Target: L-fucose mutarotase

Target sequence: MITYRLLHPEILAGLAAAGHGAQVLIADALYPHSTGVPAPAARVHLNLRPGLVAARDVLEVVADTVHIEAAVYMADADGGESEPVREYRGLLGSHRHGGDQEVAWSGLERTDFYAACRRPDVCMLVATGETRPYANLLLRIGVP

Starting minibinder sequence: SEREYQEAKAHIRRVLRRYFRRQVARIRAEGGSEGEIRRVAREVEELLAESLAALRRIAEARNQ

Folding the sequences together gives this model.
């Protein structure tokens, strides 16, 4: 019963080094992992095969390790939340019972989302095997 | 900064110590042996070493 606890050394170090206000991208399989974040950002590749590792599994272990202050999702073609984003919102709502601050949610259409992920305060990308479209999530790390 | 680096090290240690304590509790609740506990302790030590090495690389890259 340790499925959602963070053990990955590079992710753990990246989250620990992020500090308050740094951003972390959990990227789906379609995201341009090599060019879609700043050059100094750490890139952790968990994309073994389609569907593995799931983005929700990465989110659960991140939320168990650090406080998440804000989450920015990539809006779908209709400007709304995709199915995976609705899952993420539910997961972070569950972790909020242990946290003090509500997560600030916002959505950005594709082009604006790419621009947000290239900001200098994005310090780590975790590449997943998540194949559902519009499944990217940009997190801002807060203080517990 | 040096303060931020030391805080990050402390954070890594806290996460892995919490994980270790939870594994010991699970092993004992399931009737597991002291040998299993020692194996988990060795695995946690290795994870700590690798996590601190990764942190060091991040810190060195920031000083370039």
């Amino acid at each position: 019963m340790i499925t959602y606890r963070l053990l990955h050394p590079e992710i753990l170090a990246g989250l620990a080094a992020a500090g308050h206000g740094a951003q972390v991208l959990i990227a789906d399989a379609l995201y341009p992992h090599s060019t879609g974040v700043p050059a100094p950002a750490a890139r952790v590749h968990l994309n073994l095969r389609p569907g593995l590792v799931a983005a929700r599994d990465v989110l659960e272990v991140v939320a168990d390790t650090v406080h998440i202050e804000a989450a920015v999702y990539m809006a779908d073609a209709d400007g709304g939340e995709s199915e995976p984003v609705r899952e993420y919102r539910g997961l972070l709502g569950s972790h909020r019972h242990g946290g003090d601050q509500e997560v600030a949610w916002s959505g950005l259409e594709r082009t604006d989302f790419y621009a947000a992920c290239r900001r200098p305060d994005v310090c780590m990308l975790v590449a997943t095997g998540e194949t559902r479209p519009y499944a990217n999530l940009l997190l801002r790390i807060g203080v517990p | 900064s040096e303060r931020e680096y030391q805080e990050a090290k402390a954070h890594i240690r806290r996460v892995l110590r919490r994980y270790f304590r939870r594994q010991v509790a699970r092993i004992r609740a399931e009737g597991g042996s002291e040998g299993e506990i020692r194996r988990v302790a060795r695995e946690v030590e290795e994870l700590l070493a690798e996590s601190l090495a990764a942190l060091r690389r991040i810190a060195e890259a920031r000083n370039q």

All structures and outcomes here are computed from models of the interface, not measured.

## Round 1

L55->F enlarges a binder helix 2 leucine that rests against target A17. Predicted binding is reduced relative to the starting design. The variant cannot be placed reliably, so a poor fit of the rigid ring is only an inference.

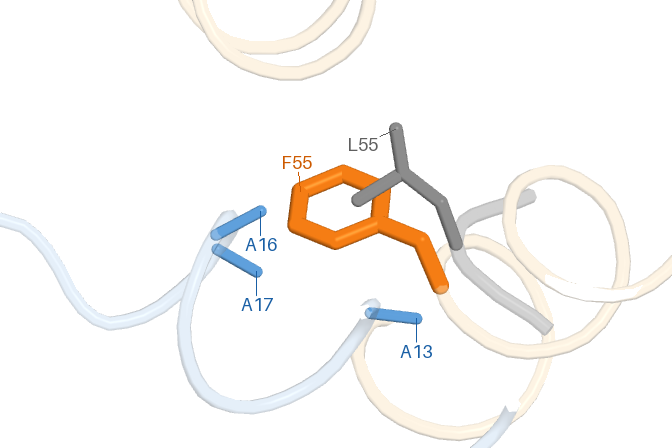
L55->F overlaid on the earlier pose, with the old side chain gray, the new one orange, and target A13, A16 and A17 blue. In every panel, a dashed line is a polar contact in that particular model; only those that persist from model to model count as bonds in the text.

## Round 2

I58->H replaces a helix 2 isoleucine that contacts target A13. The variant ranks lower than the starting design. Its binding mode is uncertain, but a polar imidazole plausibly suits the alanine's methyl group less well than isoleucine does.

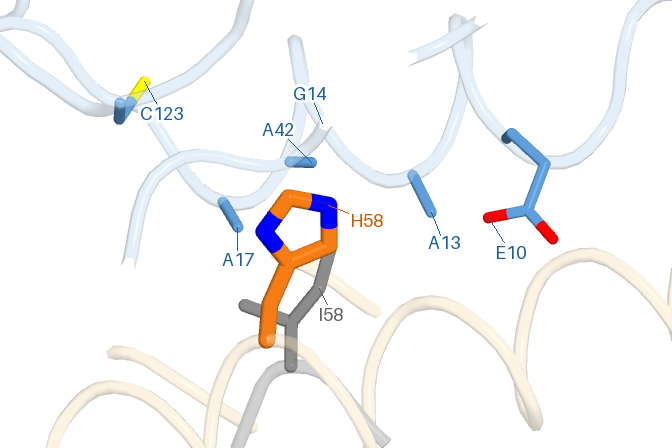
I58->H with target E10, A13, G14 and A17.

## Round 3

L16->H + Q23->Y alters helix 1, where the leucine touches target L12 and the glutamine has no consistent partner. The pair underperforms in silico. No dependable arrangement emerges; losing a nonpolar contact is a likely cause, although neither replacement is tested alone.

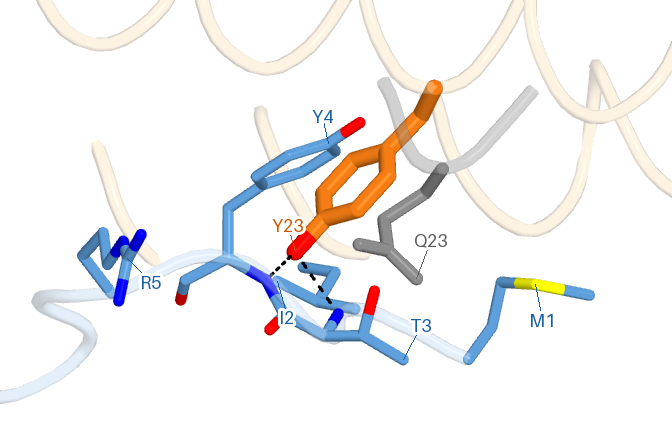
Q23->Y with target residues M1 to R5.

## Round 4

I12->D + I58->M changes two binder isoleucines, the first touching target L12, A13 and A16, the second target A13. The result is a poorer predicted binder. Its contacts are unresolved. Burying aspartate in a nonpolar patch should be costly, though methionine may contribute.

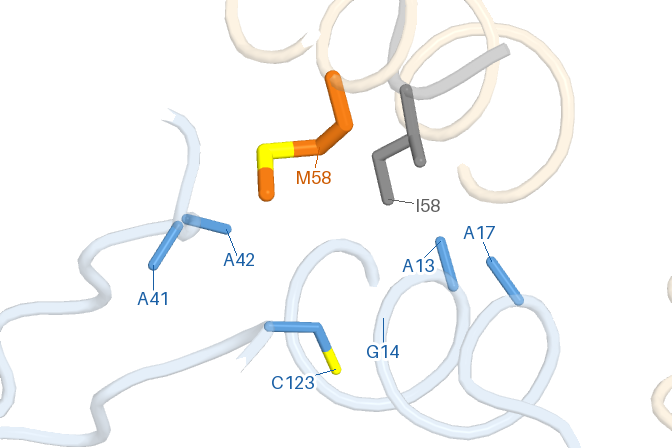
I58->M overlaid on the earlier pose, near target A13, G14 and A17.

## Round 5

R22->Q removes a helix 1 positive charge lying against the like-charged target R5. Predicted binding is essentially unchanged, and the starting design remains the current lead. The glutamine only grazes target T3, while binder Y19 picks up target R5. Relief of repulsion may be offset by the arginine's lost packing.

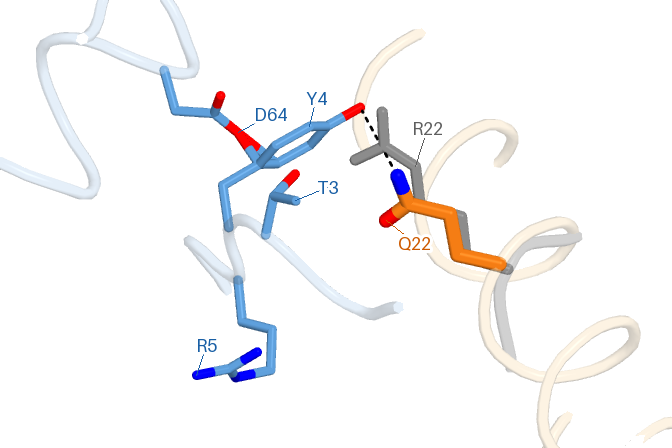
R22->Q with target T3, Y4, R5 and D64.

## Round 6

E7->R + H11->F replaces, in helix 1, a glutamate without a stable target contact and a histidine touching target A16. Predicted binding is improved, and the variant becomes the current lead. The phenylalanine reaches target L12, A16, T65 and V66, whereas the arginine finds no lasting partner. Broader nonpolar packing is the likely explanation, but the charge reversal cannot be excluded.

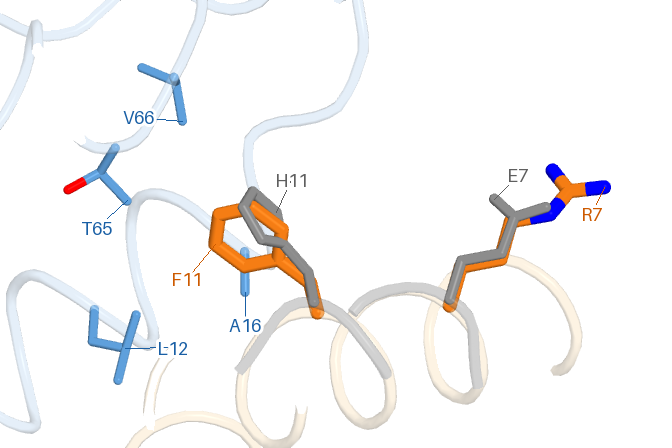
E7->R + H11->F with target L12, A16, T65 and V66.

## Round 7

I12->M + L16->P + R62->F alters two binder residues that contact target L12, plus an arginine hydrogen-bonded to the backbone of target A17. The variant ranks far below the current lead. It has no credible placement. Proline probably disrupts helix 1, and the phenylalanine side chain cannot donate the hydrogen bond, but the effects are not separable.

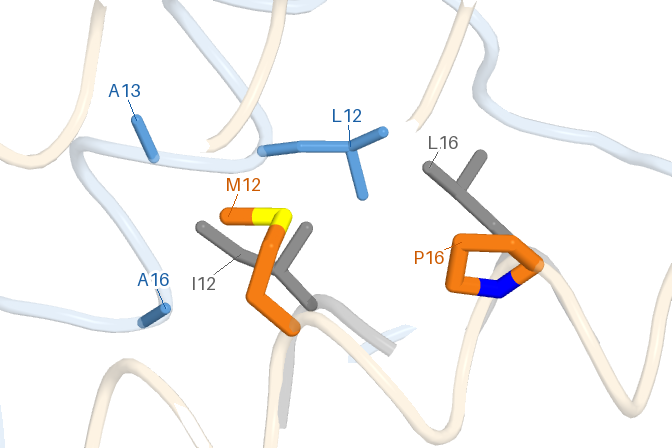
I12->M + L16->P with target L12, A13 and A16.

## Round 8

Y19->T shortens a helix 1 side chain that lies against target L7. It outperforms the current lead in silico and is carried forward. The threonine touches target R5. Binder V15 now meets target T65, and target D64 takes a backbone hydrogen bond from binder R18 and a salt bridge from binder R22. Removing the ring may let the helix settle closer to this patch.

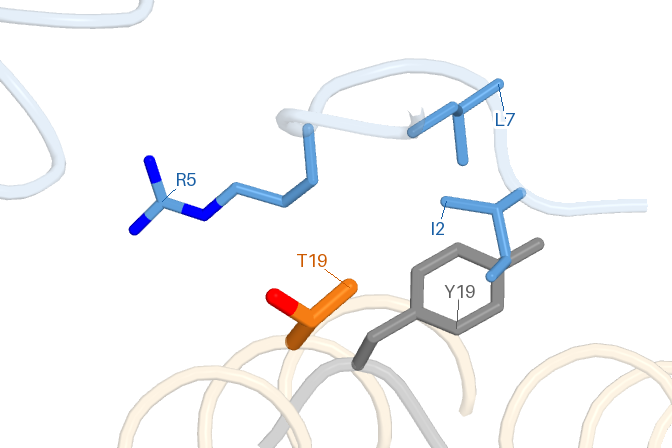
Y19->T with target I2, R5 and L7.

## Round 9

R26->E + S51->A + A59->F spans both helices; of the original residues, only the serine has a steady partner, target P9. The variant is a better predicted binder, and all three replacements are kept. The glutamate forms a salt bridge with target R5, the alanine contacts target P9 and L12, and the phenylalanine covers target A17. Charge complementarity and added nonpolar contact could both help, in unknown proportions.

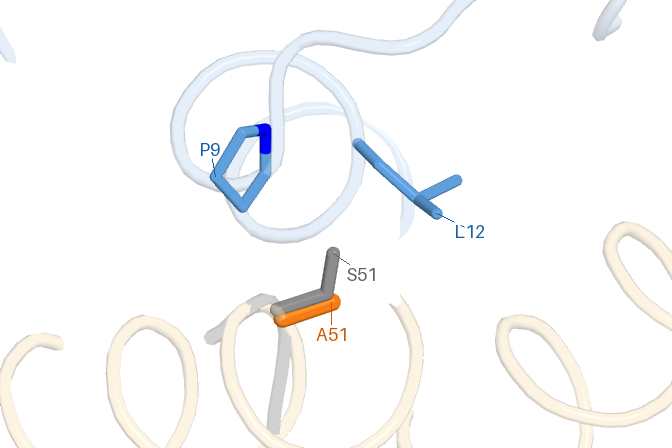
S51->A with target P9 and L12.

## Round 10

A8->G + L55->F changes a helix 1 alanine touching target A16 and the leucine now against target A13 and A17. Predicted binding is reduced. The glycine scarcely reaches target A16, while the new ring spans target A13, A16 and A17. Binder F11 gains target L15, but binder F59 loses target A17. The ring may displace its neighbor, and glycine may loosen helix 1.

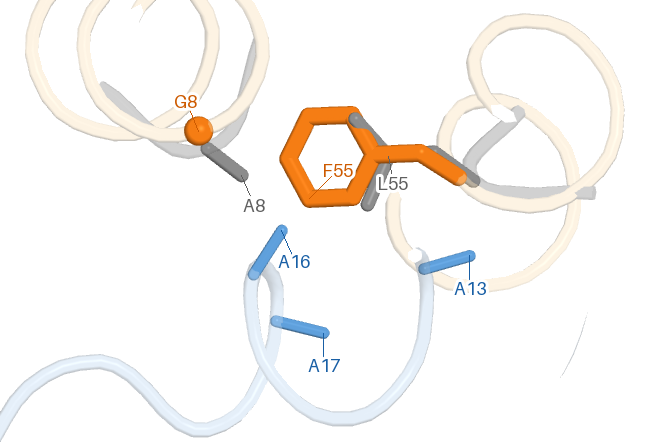
A8->G + L55->F with target A13, A16 and A17.

## Round 11

F20->Y adds a hydroxyl to a helix 1 ring with no persistent target contact. The variant ranks about level with the current lead and is not adopted. Tyrosine also stays out of the interface, which probably explains the tolerance.

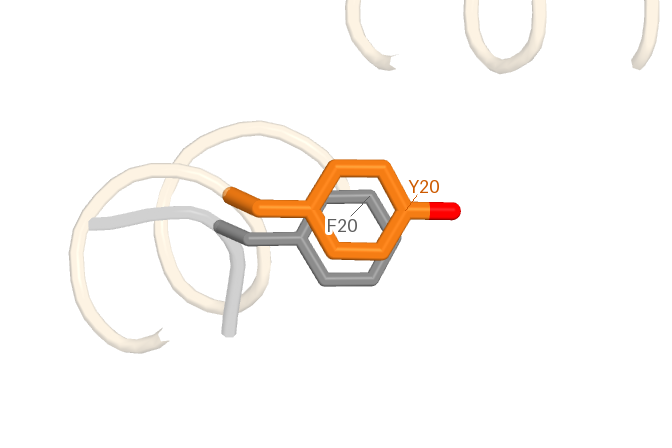
F20->Y, with no target residue close enough to be drawn.

## Round 12

A8->G + F11->Y + L16->F alters helix 1, where the alanine meets target A16, the phenylalanine target A16, V66 and P144, and the leucine target L12. This is a much poorer predicted binder. The modelled complex is too uncertain to assign contacts; backbone flexibility, a buried hydroxyl and crowding are all possible causes.

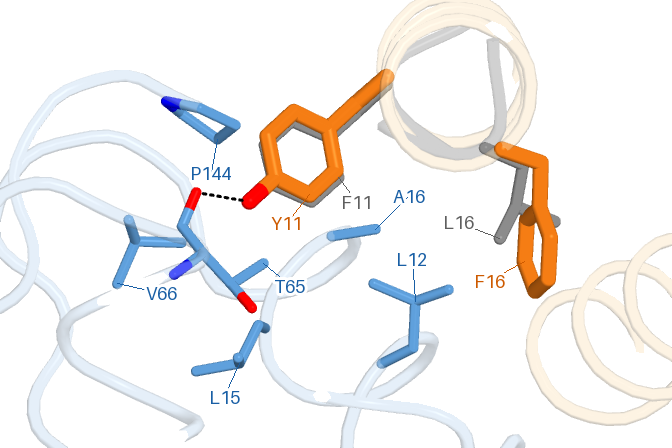
F11->Y + L16->F with target L12, L15, A16, T65, V66 and P144.

## Round 13

I12->Y replaces the binder isoleucine seated on target L12 and A16. Predicted binding is greatly reduced. The tyrosine touches target L12 and hydrogen-bonds to the backbone of target L6, but the binder shifts. Despite new contacts with target P9 and L15, binder A8 leaves target A16, and binder V15 and L16 leave target L12. The ring appears too large for this central position.

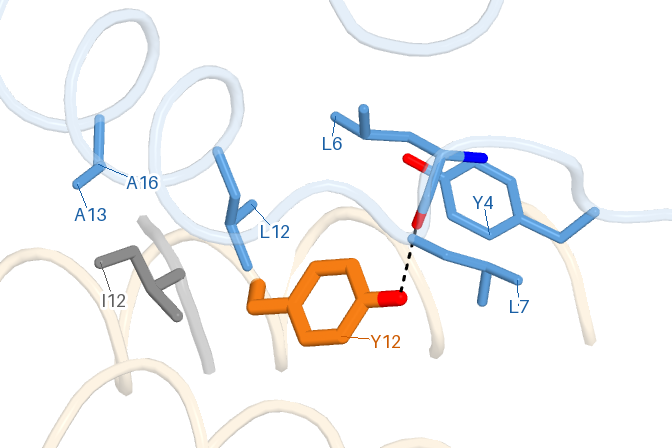
I12->Y with target L6, L7, L12, A13 and A16.

## Round 14

A51->W puts tryptophan in place of the helix 2 alanine next to target P9 and L12. It underperforms by a wide margin in silico. No reliable complex is obtained, probably because the indole cannot fit where the helices approach closely.

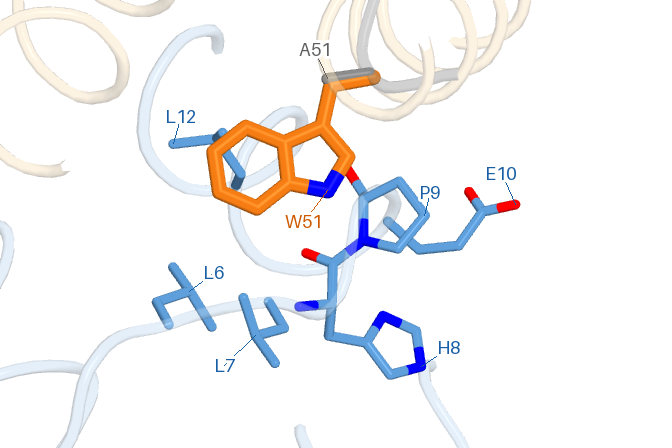
A51->W overlaid on the earlier pose, near target L7, H8, P9 and L12.

## Round 15

L55->A trims the binder leucine that covers target A13 and A17. The variant ranks lower. Alanine only brushes target A13 and no longer reaches target A17. Together with round 1, this suggests that the site suits a medium-sized aliphatic side chain.

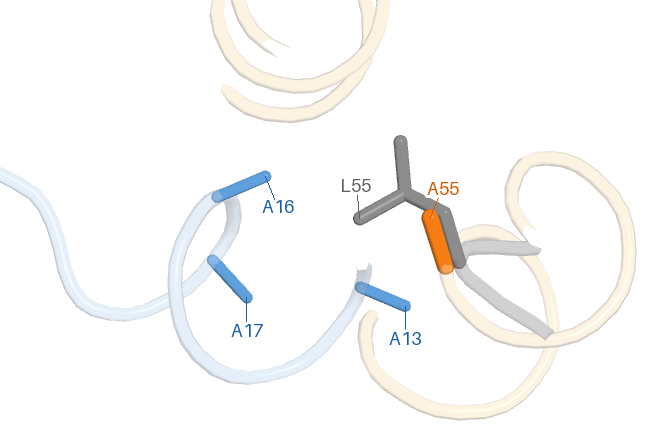
L55->A with target A13, A16 and A17.

## Round 16

A8->I + L16->E + F59->L changes binder residues touching target A16, L12 and A17, respectively. Predicted binding is sharply reduced. The binder's position is poorly defined. A carboxylate against target L12 is a plausible cause, consistent with round 3, but the other replacements may matter too.

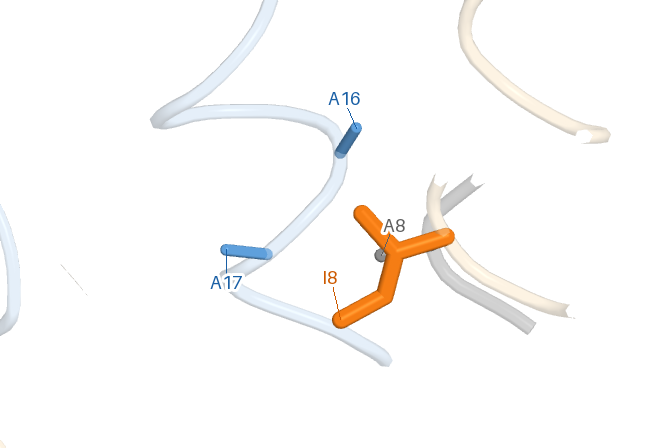
A8->I with target A16 and A17.

## Round 17

L47->I + A51->S alters helix 2, where the leucine contacts target L7 and P9 and the alanine target P9 and L12. Predicted binding is about the same, so the current lead stands. The isoleucine keeps only target L7 and the serine only target P9, suggesting that the lost contacts are minor.

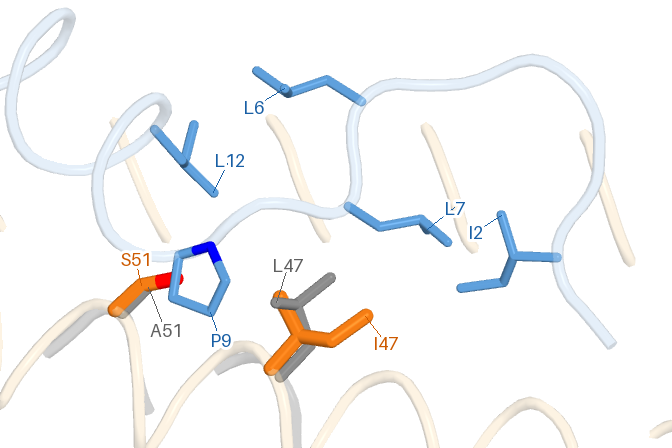
L47->I + A51->S with target L6, L7, P9 and L12.

## Final design

The best design comes from round 9, carries E7->R + H11->F + Y19->T + R26->E + S51->A + A59->F, and ranks far above the start, with a confidently predicted interface.

Final sequence: SEREYQRAKAFIRRVLRRTFRRQVAEIRAEGGSEGEIRRVAREVEELLAEALAALRRIFEARNQ

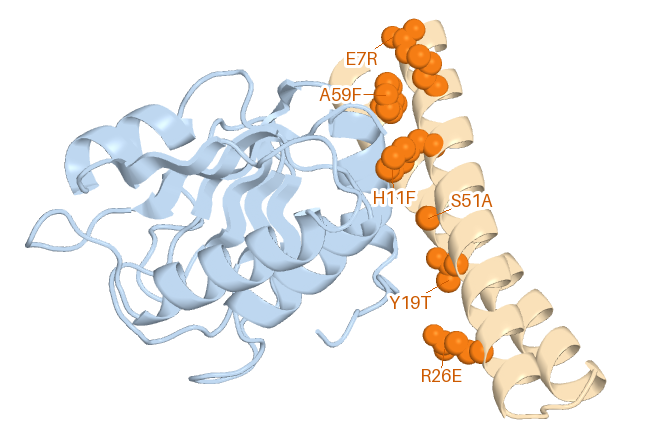
The final complex, with the target pale blue, the binder pale orange and side chains that differ from the start as orange spheres.

The predictions favor a closely fitted nonpolar face against target P9, L12, A13, A16 and A17. On the binder, this means aliphatic I12, V15, L16, L55 and I58, small residues at 8 and 51, and phenylalanines at 11 and 59, though each ring was introduced alongside other replacements.

Polar contacts flank this face in the model. Binder R18 hydrogen-bonds to the target backbone at D64 and T65, and binder R62 does so at A17. Binder R22 and E26 pair with the opposite charges of target D64 and R5. Threonine is favored over tyrosine at binder position 19, apparently through its neighbors' contacts.

The predictions disfavor large rings at binder positions 12, 51 and 55, alanine at 55, and histidine at 58. Combinations that put polar or charged residues at 12 or 16, or glycine or proline in helix 1, also rank lower.